The target is a probable molybdenum cofactor guanylyltransferase from Gracilibacillus, possibly one domain of it: MDITGLIIAGGESSRFHEPKAFAKYKNKDFYLHSVEALNSVTDNIIIVTKEEYIERFDHQLTVIVDDDSFRGMGPLAGLYSGMKQVESEWYTVLPVDTPCMTGEILKKLLPSPDSGIQAYIPVVKDRKQPMIASYHNSVKQTIYDLLSKDKRSMHGFLEQIHAKYVPFGDHYVKCFSNINTKEEFSKINLE

The starting design is a 63-residue minibinder: SMAALLRRLPPRLRRRFMRKIRLVRRQFERNGNRNGRGPSPRAYRIYRRLMRRVFRAILRALR

Predicted complex (target, then binder):
């Protein structure tokens, strides 16, 4: 099975005067936690970032920049940029703001053979987690069509694809936690 | 110079860096070419910066 890991690191700057990618959890940058988790399912990992941060990532990692056509159009644009630049059958995607995510969970999102399914998307506490998911390369055209119409909604995207939703019990909530505020960051580092 | 450095690498590692180089070139060719006018000044800046990263990674691998 051909799997490419995509780390979407093009988000807005945090309250820390830095992109969240370079905030630390357990003395390691957030993006490196995403790399560690993805290494469990693939050794082909691509970081999608903004021009100004190219040099900030470890030189041994592969980075690309958002596609010019859809620059600044949110997470769908980042996903499209990765899929456009790197040919693969499947893409397993992570953001940088879930530093507690594990490879064990990502393995449960890998596709089954001979399905018509275009995405494997976790659900935790009735919330879909589309930025922590595996996508078949057939969704690339759907994303392009949506972005070309200035439609950036993940919800709208999910309505147009054939997805399997993978439930996770409440004890996985921390693994899926987005760390966005100084208070949330403080709580996670005390554990 | 890049070609010379690549020849000094073991074949498996050389192939890995060649893939990275092709990816940087592909992004340059595809990104910013909206009107068939060719790459923008921004595309050239990004290309140089990404290629510099690859160059530094090759040098580290040769140590």
């Amino acid at each position: 099975m051909d799997i490419t890991g995509l780390i979407i690191a093009g988000g807005e700057s945090s309250r820390f005067h830095e992109p969240k990618a370079f905030a630390k959890y357990k003395n390691k940058d957030f993006y490196l936690h995403s790399v560690e988790a993805l290494n469990s399912v693939t050794d082909n990992i691509i970081i999608v970032t903004k021009e100004e941060y190219i040099e900030r990532f470890d030189h041994q990692l592969t980075v690309i920049v958002d596609d010019d056509s859809f620059r600044g159009m949110g997470p769908l644009a980042g996903l499209y940029s990765g899929m456009k630049q790197v040919e693969s059958e499947w893409y397993t995607v992570l953001p940088v703001d879930t530093p507690c995510m594990t490879g064990e969970i990502l393995k449960k999102l890998l596709p089954s053979p001979d399905s018509g399914i275009q995405a494997y998307i976790p659900v935790v506490k009735d919330r879909k987690q589309p930025m922590i998911a595996s996508y078949h390369n057939s969704v690339k055209q759907t994303i392009y069509d949506l972005l070309s119409k200035d439609k950036r909604s993940m919800h709208g995207f999910l309505e147009q694809i054939h997805a399997k939703y993978v439930p996770f019990g409440d004890h996985y909530v921390k693994c899926f936690s987005n760390i966005n505020t100084k208070e949330e960051f403080s709580k996670i580092n005390l554990e | 110079s890049m070609a010379a450095l690549l020849r000094r690498l073991p074949p498996r590692l050389r192939r890995r860096f060649m893939r990275k180089i092709r990816l940087v070139r592909r992004q340059f060719e595809r990104n910013g070419n909206r009107n068939g006018r060719g790459p923008s000044p921004r595309a050239y800046r990004i290309y140089r910066r990404l290629m510099r990263r690859v160059f530094r990674a090759i040098l580290r691998a040769l140590r």

The binder's second and third helices lie across a site that includes the target's nonpolar I46, I54, V63, I64, V65 and V86. Around them are the acidic E51, E55, D68 and E87, and a loop running from F57 to T62. Every structure and binding effect described here is predicted by computation, with none measured in the laboratory.

Mutations always refer to the binder. Each mutant is built from, and compared with, the baseline: the best design so far, initially the starting one.

## Mutant 1: R30Q, R42K, R49Q, R53K

All the replaced arginines contact the target. R30 hydrogen-bonds to its K84 backbone, R42 pairs with its E51 and D68, R49 with its E51 and E55, and R53 bonds to its backbone at I54, F57, D58 and L61.

The calculation strongly disfavors this mutant and finds no reliable placement for it. Disturbing so many polar contacts together may be too much, but no single mutation can be blamed.

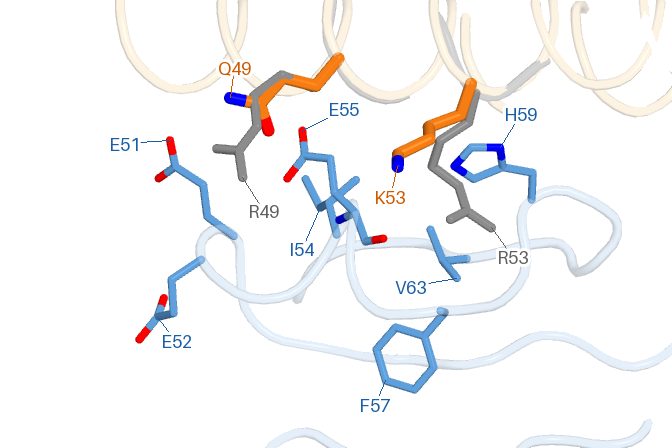
R53K and R49Q, overlaid on the earlier design's pose near target E51, I54, E55 and F57, with old side chains gray, new ones orange and target residues blue. The close-ups each come from a single predicted structure, whose polar contacts are dashed; the description keeps to bonds found in a majority of the models.

## Mutant 2: K20R

K20, on helix 2, hydrogen-bonds to the backbone of target Q60.

K20R is favored by the calculation and becomes the baseline. The arginine bonds to the backbone of target H59 and L61 and rests against T62. Its broad guanidinium group can probably bridge neighboring carbonyls better than lysine's single amine.

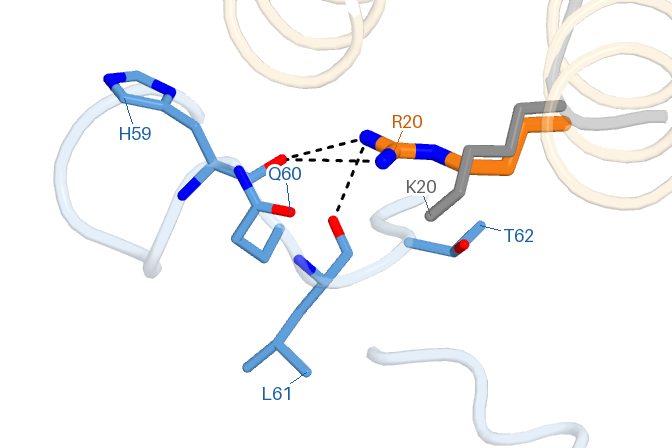
K20R beside target H59, Q60, L61 and T62.

## Mutant 3: R53Q

R53, on helix 3, adds to its backbone bonds by lying against target I54, F57, H59 and V63.

The calculation is indifferent, so the baseline stands. Glutamine loses those bonds and leans on target E55 and H59, while binder A57 also reaches H59. The new contacts may compensate, or the arginine may contribute less than it appears to.

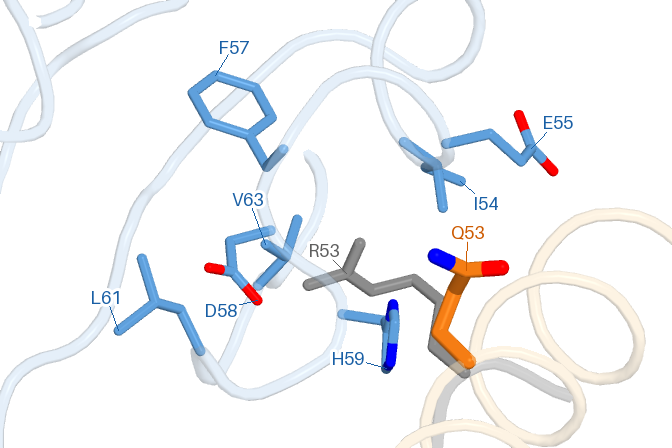
R53Q with target I54, E55, F57, D58, H59, L61 and V63.

## Mutant 4: A3E

A3, on helix 1, makes no lasting contact with the target.

The mutant comes out about even and is not kept. Glutamate stays clear of the target too. Binder R26 gains a salt bridge to target E87, without evident benefit.

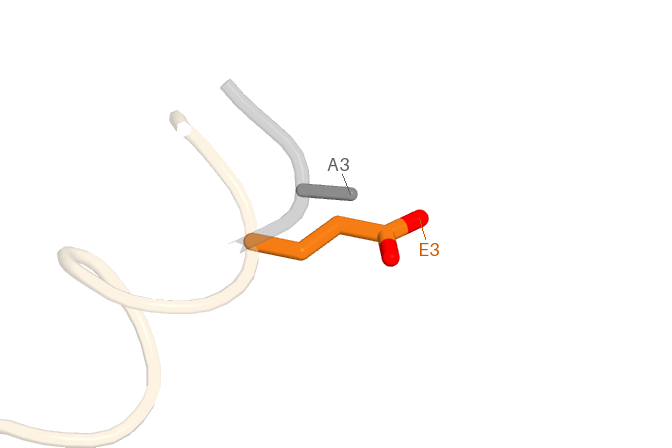
A3E, with no target residue near enough to draw.

## Mutant 5: F17H, R34Q, R60Q, A61N

F17 and A61 have no stable target contacts, R34 grazes target D68, and binder R60 lies against target Q60.

The calculation favors this set, and all four mutations enter the baseline. Binder Q60, N61 and the A57 backbone now hydrogen-bond to target Q60. Binder H17 only brushes that residue, Q34 has no steady partner, and R26 pairs with target E87. Amides can both donate and accept hydrogen bonds, which plausibly suits the target's glutamine, though the credit cannot be divided here.

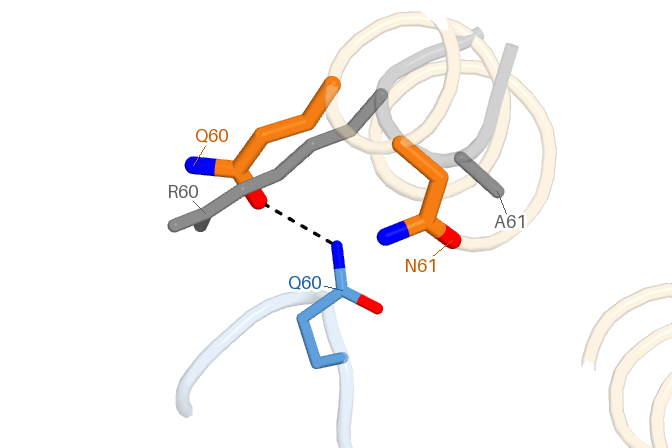
R60Q and A61N beside target Q60.

## Mutant 6: L23K

L23, on helix 2, nestles against target I46, I64 and V86.

L23K is heavily disfavored by the calculation. Lysine still touches I46 and V86 and bonds to target N44, but leaves I64, and binder Q27 loses its bond to target Q85. A charged group is probably costly on this nonpolar patch.

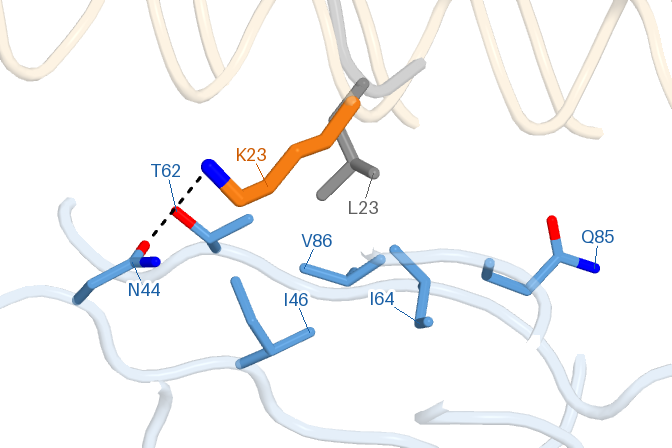
L23K among target N44, I46, I64 and V86.

## Mutant 7: R19H, R20Q, R26Y, N61S

R19 skims target D43 and N44, R20 holds the backbone of target H59 and L61, R26 pairs with target E87, and N61 bonds to target Q60.

By the calculation, the combination is strongly disfavored. Binder Q20 bonds to target T62 instead of the loop backbone, while H19, Y26 and S61 make only glancing contact. The lost salt bridge and hydrogen bonds could each contribute.

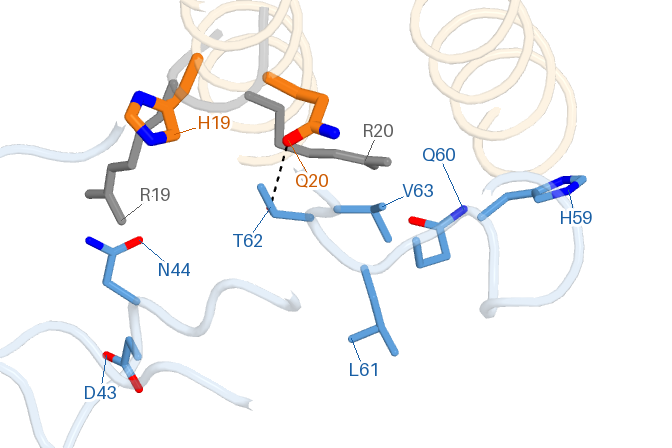
R20Q and R19H near target D43, N44, H59, L61 and T62.

## Mutant 8: R12Y, R20Q, R49F, Q60R

R12 grazes target D43, R20 grips the target loop, and R49 pairs with target E51 and E55 while touching I54. Binder Q60 bonds to target Q60.

This mutant is also disfavored by a wide margin. Binder Q20 bonds to target T62 and the Q60 backbone, F49 keeps only I54, and Y12 has no steady contact. Binder R60 and A57 fail to bond to target Q60. R20Q is shared with mutant 7, which makes it a suspect, but neither mutant isolates it.

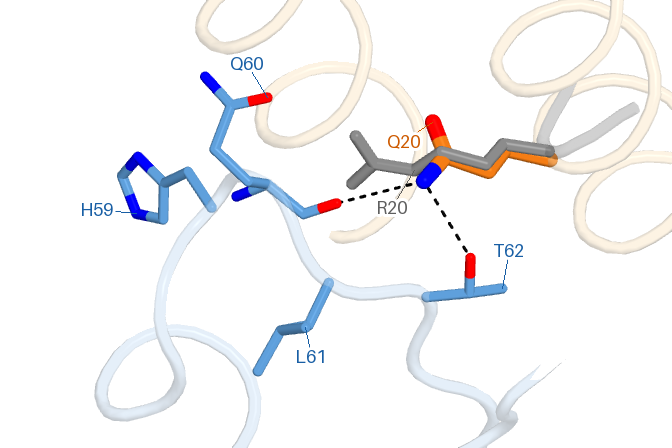
R20Q with target H59, Q60, L61 and T62.

## Mutant 9: N31S

N31, on helix 2, touches target D68 in the starting design but has no steady partner in the baseline.

The calculation sees little difference, and asparagine stays. Serine finds no partner either, which likely explains the tolerance.

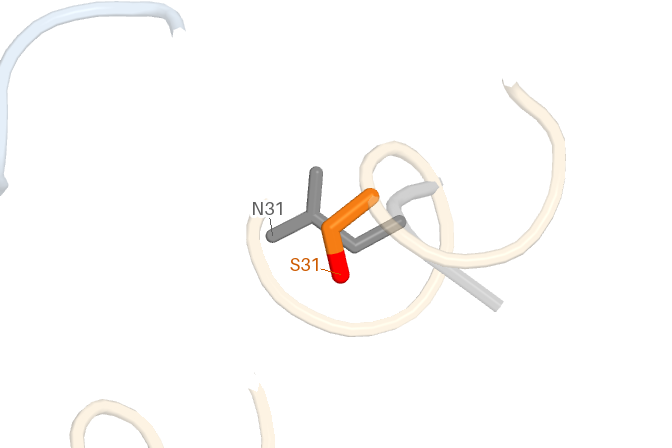
N31S, with no target residue within drawing range.

## Mutant 10: R56I

R56, on helix 3, lies against target H59 and hydrogen-bonds to it.

R56I is neither favored nor disfavored, and is set aside. Isoleucine keeps the contact without the bond, suggesting that covering the histidine is enough.

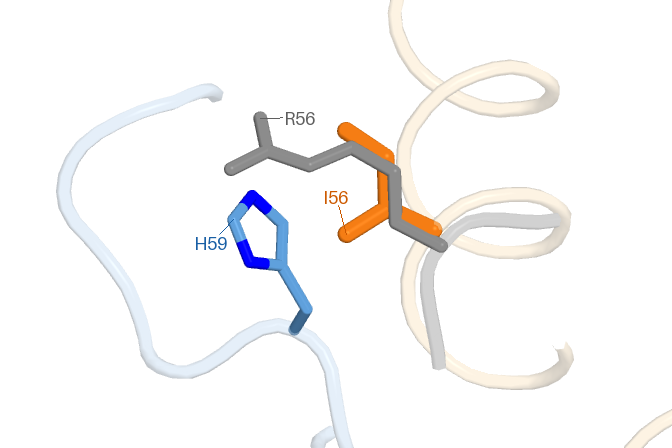
R56I next to target H59.

## Mutant 11: R16H, R20M, L50Q, R56I

R16 has no stable contact, R20 bonds to the target loop, L50 sits on target I54 and V63, and R56 engages target H59.

The calculation disfavors this mutant. Binder H16 and Q50 bond to the backbone of target Q60 and V63 respectively, M20 merely rests on target T62, and I56 stays on H59. Binder L23 also slips from target I46 and I64. Since R56I alone is neutral, the lost bonds at 20 and the lost nonpolar contact at 50 are likelier causes.

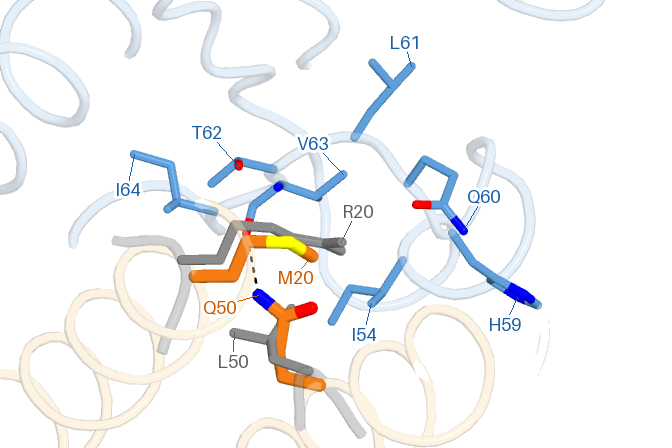
R20M and L50Q near target I54, H59, L61, T62 and V63.

## Mutant 12: R30S

R30, on helix 2, bonds to the backbone of target K84 and pairs with E87.

The result is essentially unchanged, as is the baseline. Serine still bonds to K84, and binder N31 picks up target D68. The salt bridge appears dispensable, perhaps because water weakens it.

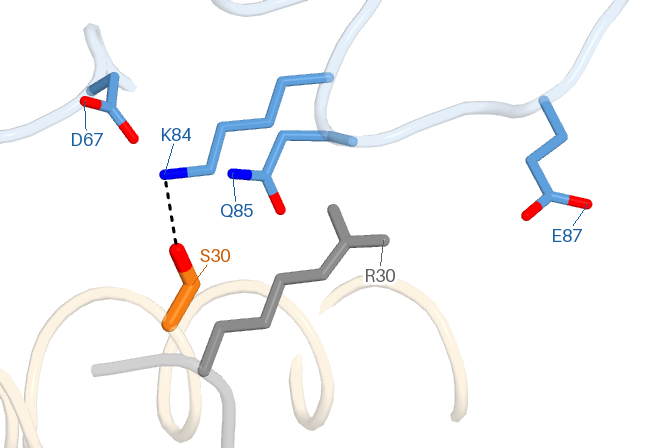
R30S with target K84, Q85 and E87.

## Mutant 13: R49A

R49, on helix 3, forms salt bridges with target E51 and E55, bonds to the E51 backbone and touches I54.

The calculation shows no clear preference, so R49 remains. Alanine retains only I54, but binder R52 now pairs with target E55. A neighboring arginine may thus cover part of the loss.

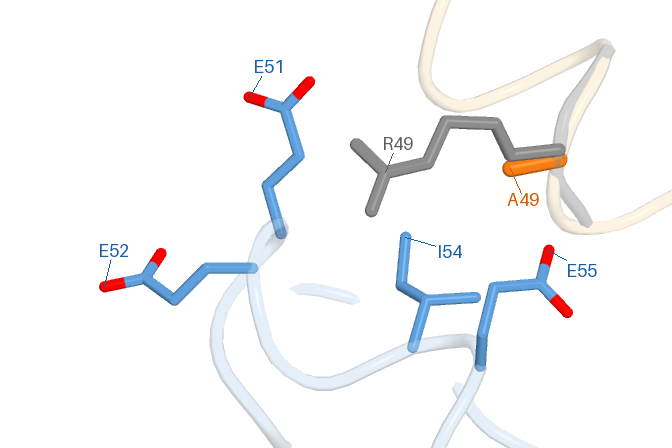
R49A near target E51, E52, I54 and E55.

## Mutant 14: R19Q

R19, on helix 2, lightly brushes target D43 and N44.

This mutant is level with the baseline and is not carried forward. Glutamine makes no lasting contact, so the arginine's light touch probably adds little.

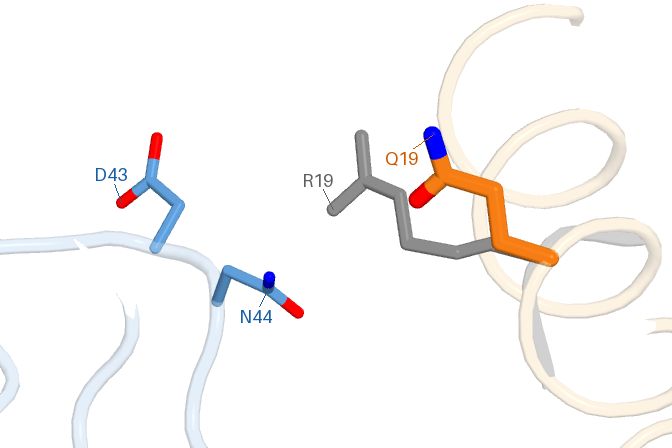
R19Q near target D43 and N44.

## Mutant 15: H17F, Q34R, L50R, N61D

H17 grazes target Q60, Q34 has no steady partner, L50 covers target I54 and V63, and N61 bonds to target Q60.

The set is sharply disfavored by the calculation, which cannot place it with confidence. H17F and Q34R restore starting residues, so suspicion falls more on the others. L50R brings charge to a nonpolar surface, and N61D removes a hydrogen-bond donor.

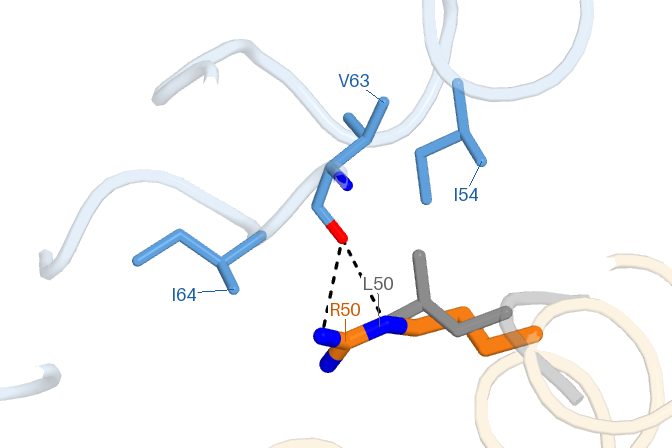
L50R with target I54, V63 and I64.

## Mutant 16: N61G

N61, near the end of helix 3, hydrogen-bonds to target Q60.

The calculation disfavors N61G. Glycine makes no stable contact, and the bond from the binder's A57 backbone to target Q60 disappears too. The asparagine's bond probably matters, although glycine may also loosen the helix.

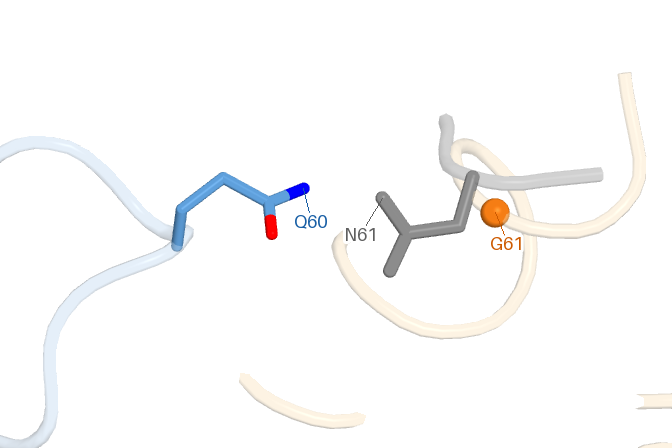
N61G beside target Q60.

## What the target wants

The best design is mutant 5, which carries F17H, K20R, R34Q, R60Q and A61N. It is favored over the start and has a confidently predicted interface: SMAALLRRLPPRLRRRHMRRIRLVRRQFERNGNQNGRGPSPRAYRIYRRLMRRVFRAILQNLR

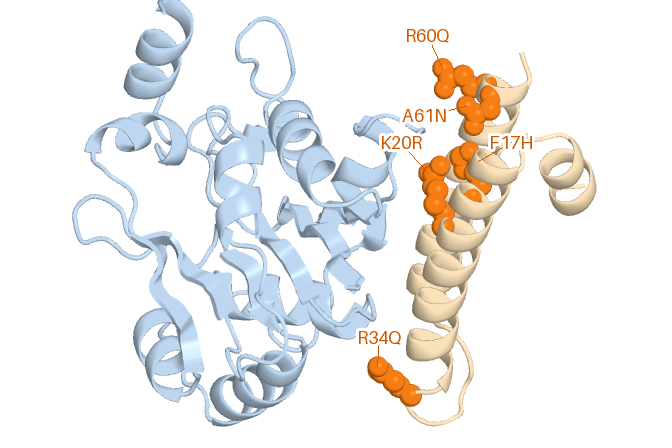
The final complex, with the target pale blue, the binder pale orange and side chains that differ from the start as orange spheres.

The predictions favor nonpolar side chains over the target's nonpolar patches: binder L23 on I46, I64 and V86 and, on less direct evidence, binder L50 on I54 and V63. At the target loop, they favor arginine at 20 to bond to the H59 and L61 backbone, and amides at 60 and 61 to meet Q60, with 61 the better supported. Binder Q27 and I46 both contact target V65, but their importance is untested.

The arginines at 19, 30, 49, 53 and 56 can each be replaced singly with little predicted effect, so a rich set of contacts need not make a residue essential. The predictions argue against lysine at 23, glycine at 61, and stripping several interface arginines together. They also suggest caution with polar or charged residues at 50 and with giving up R20, although those changes appear only alongside others.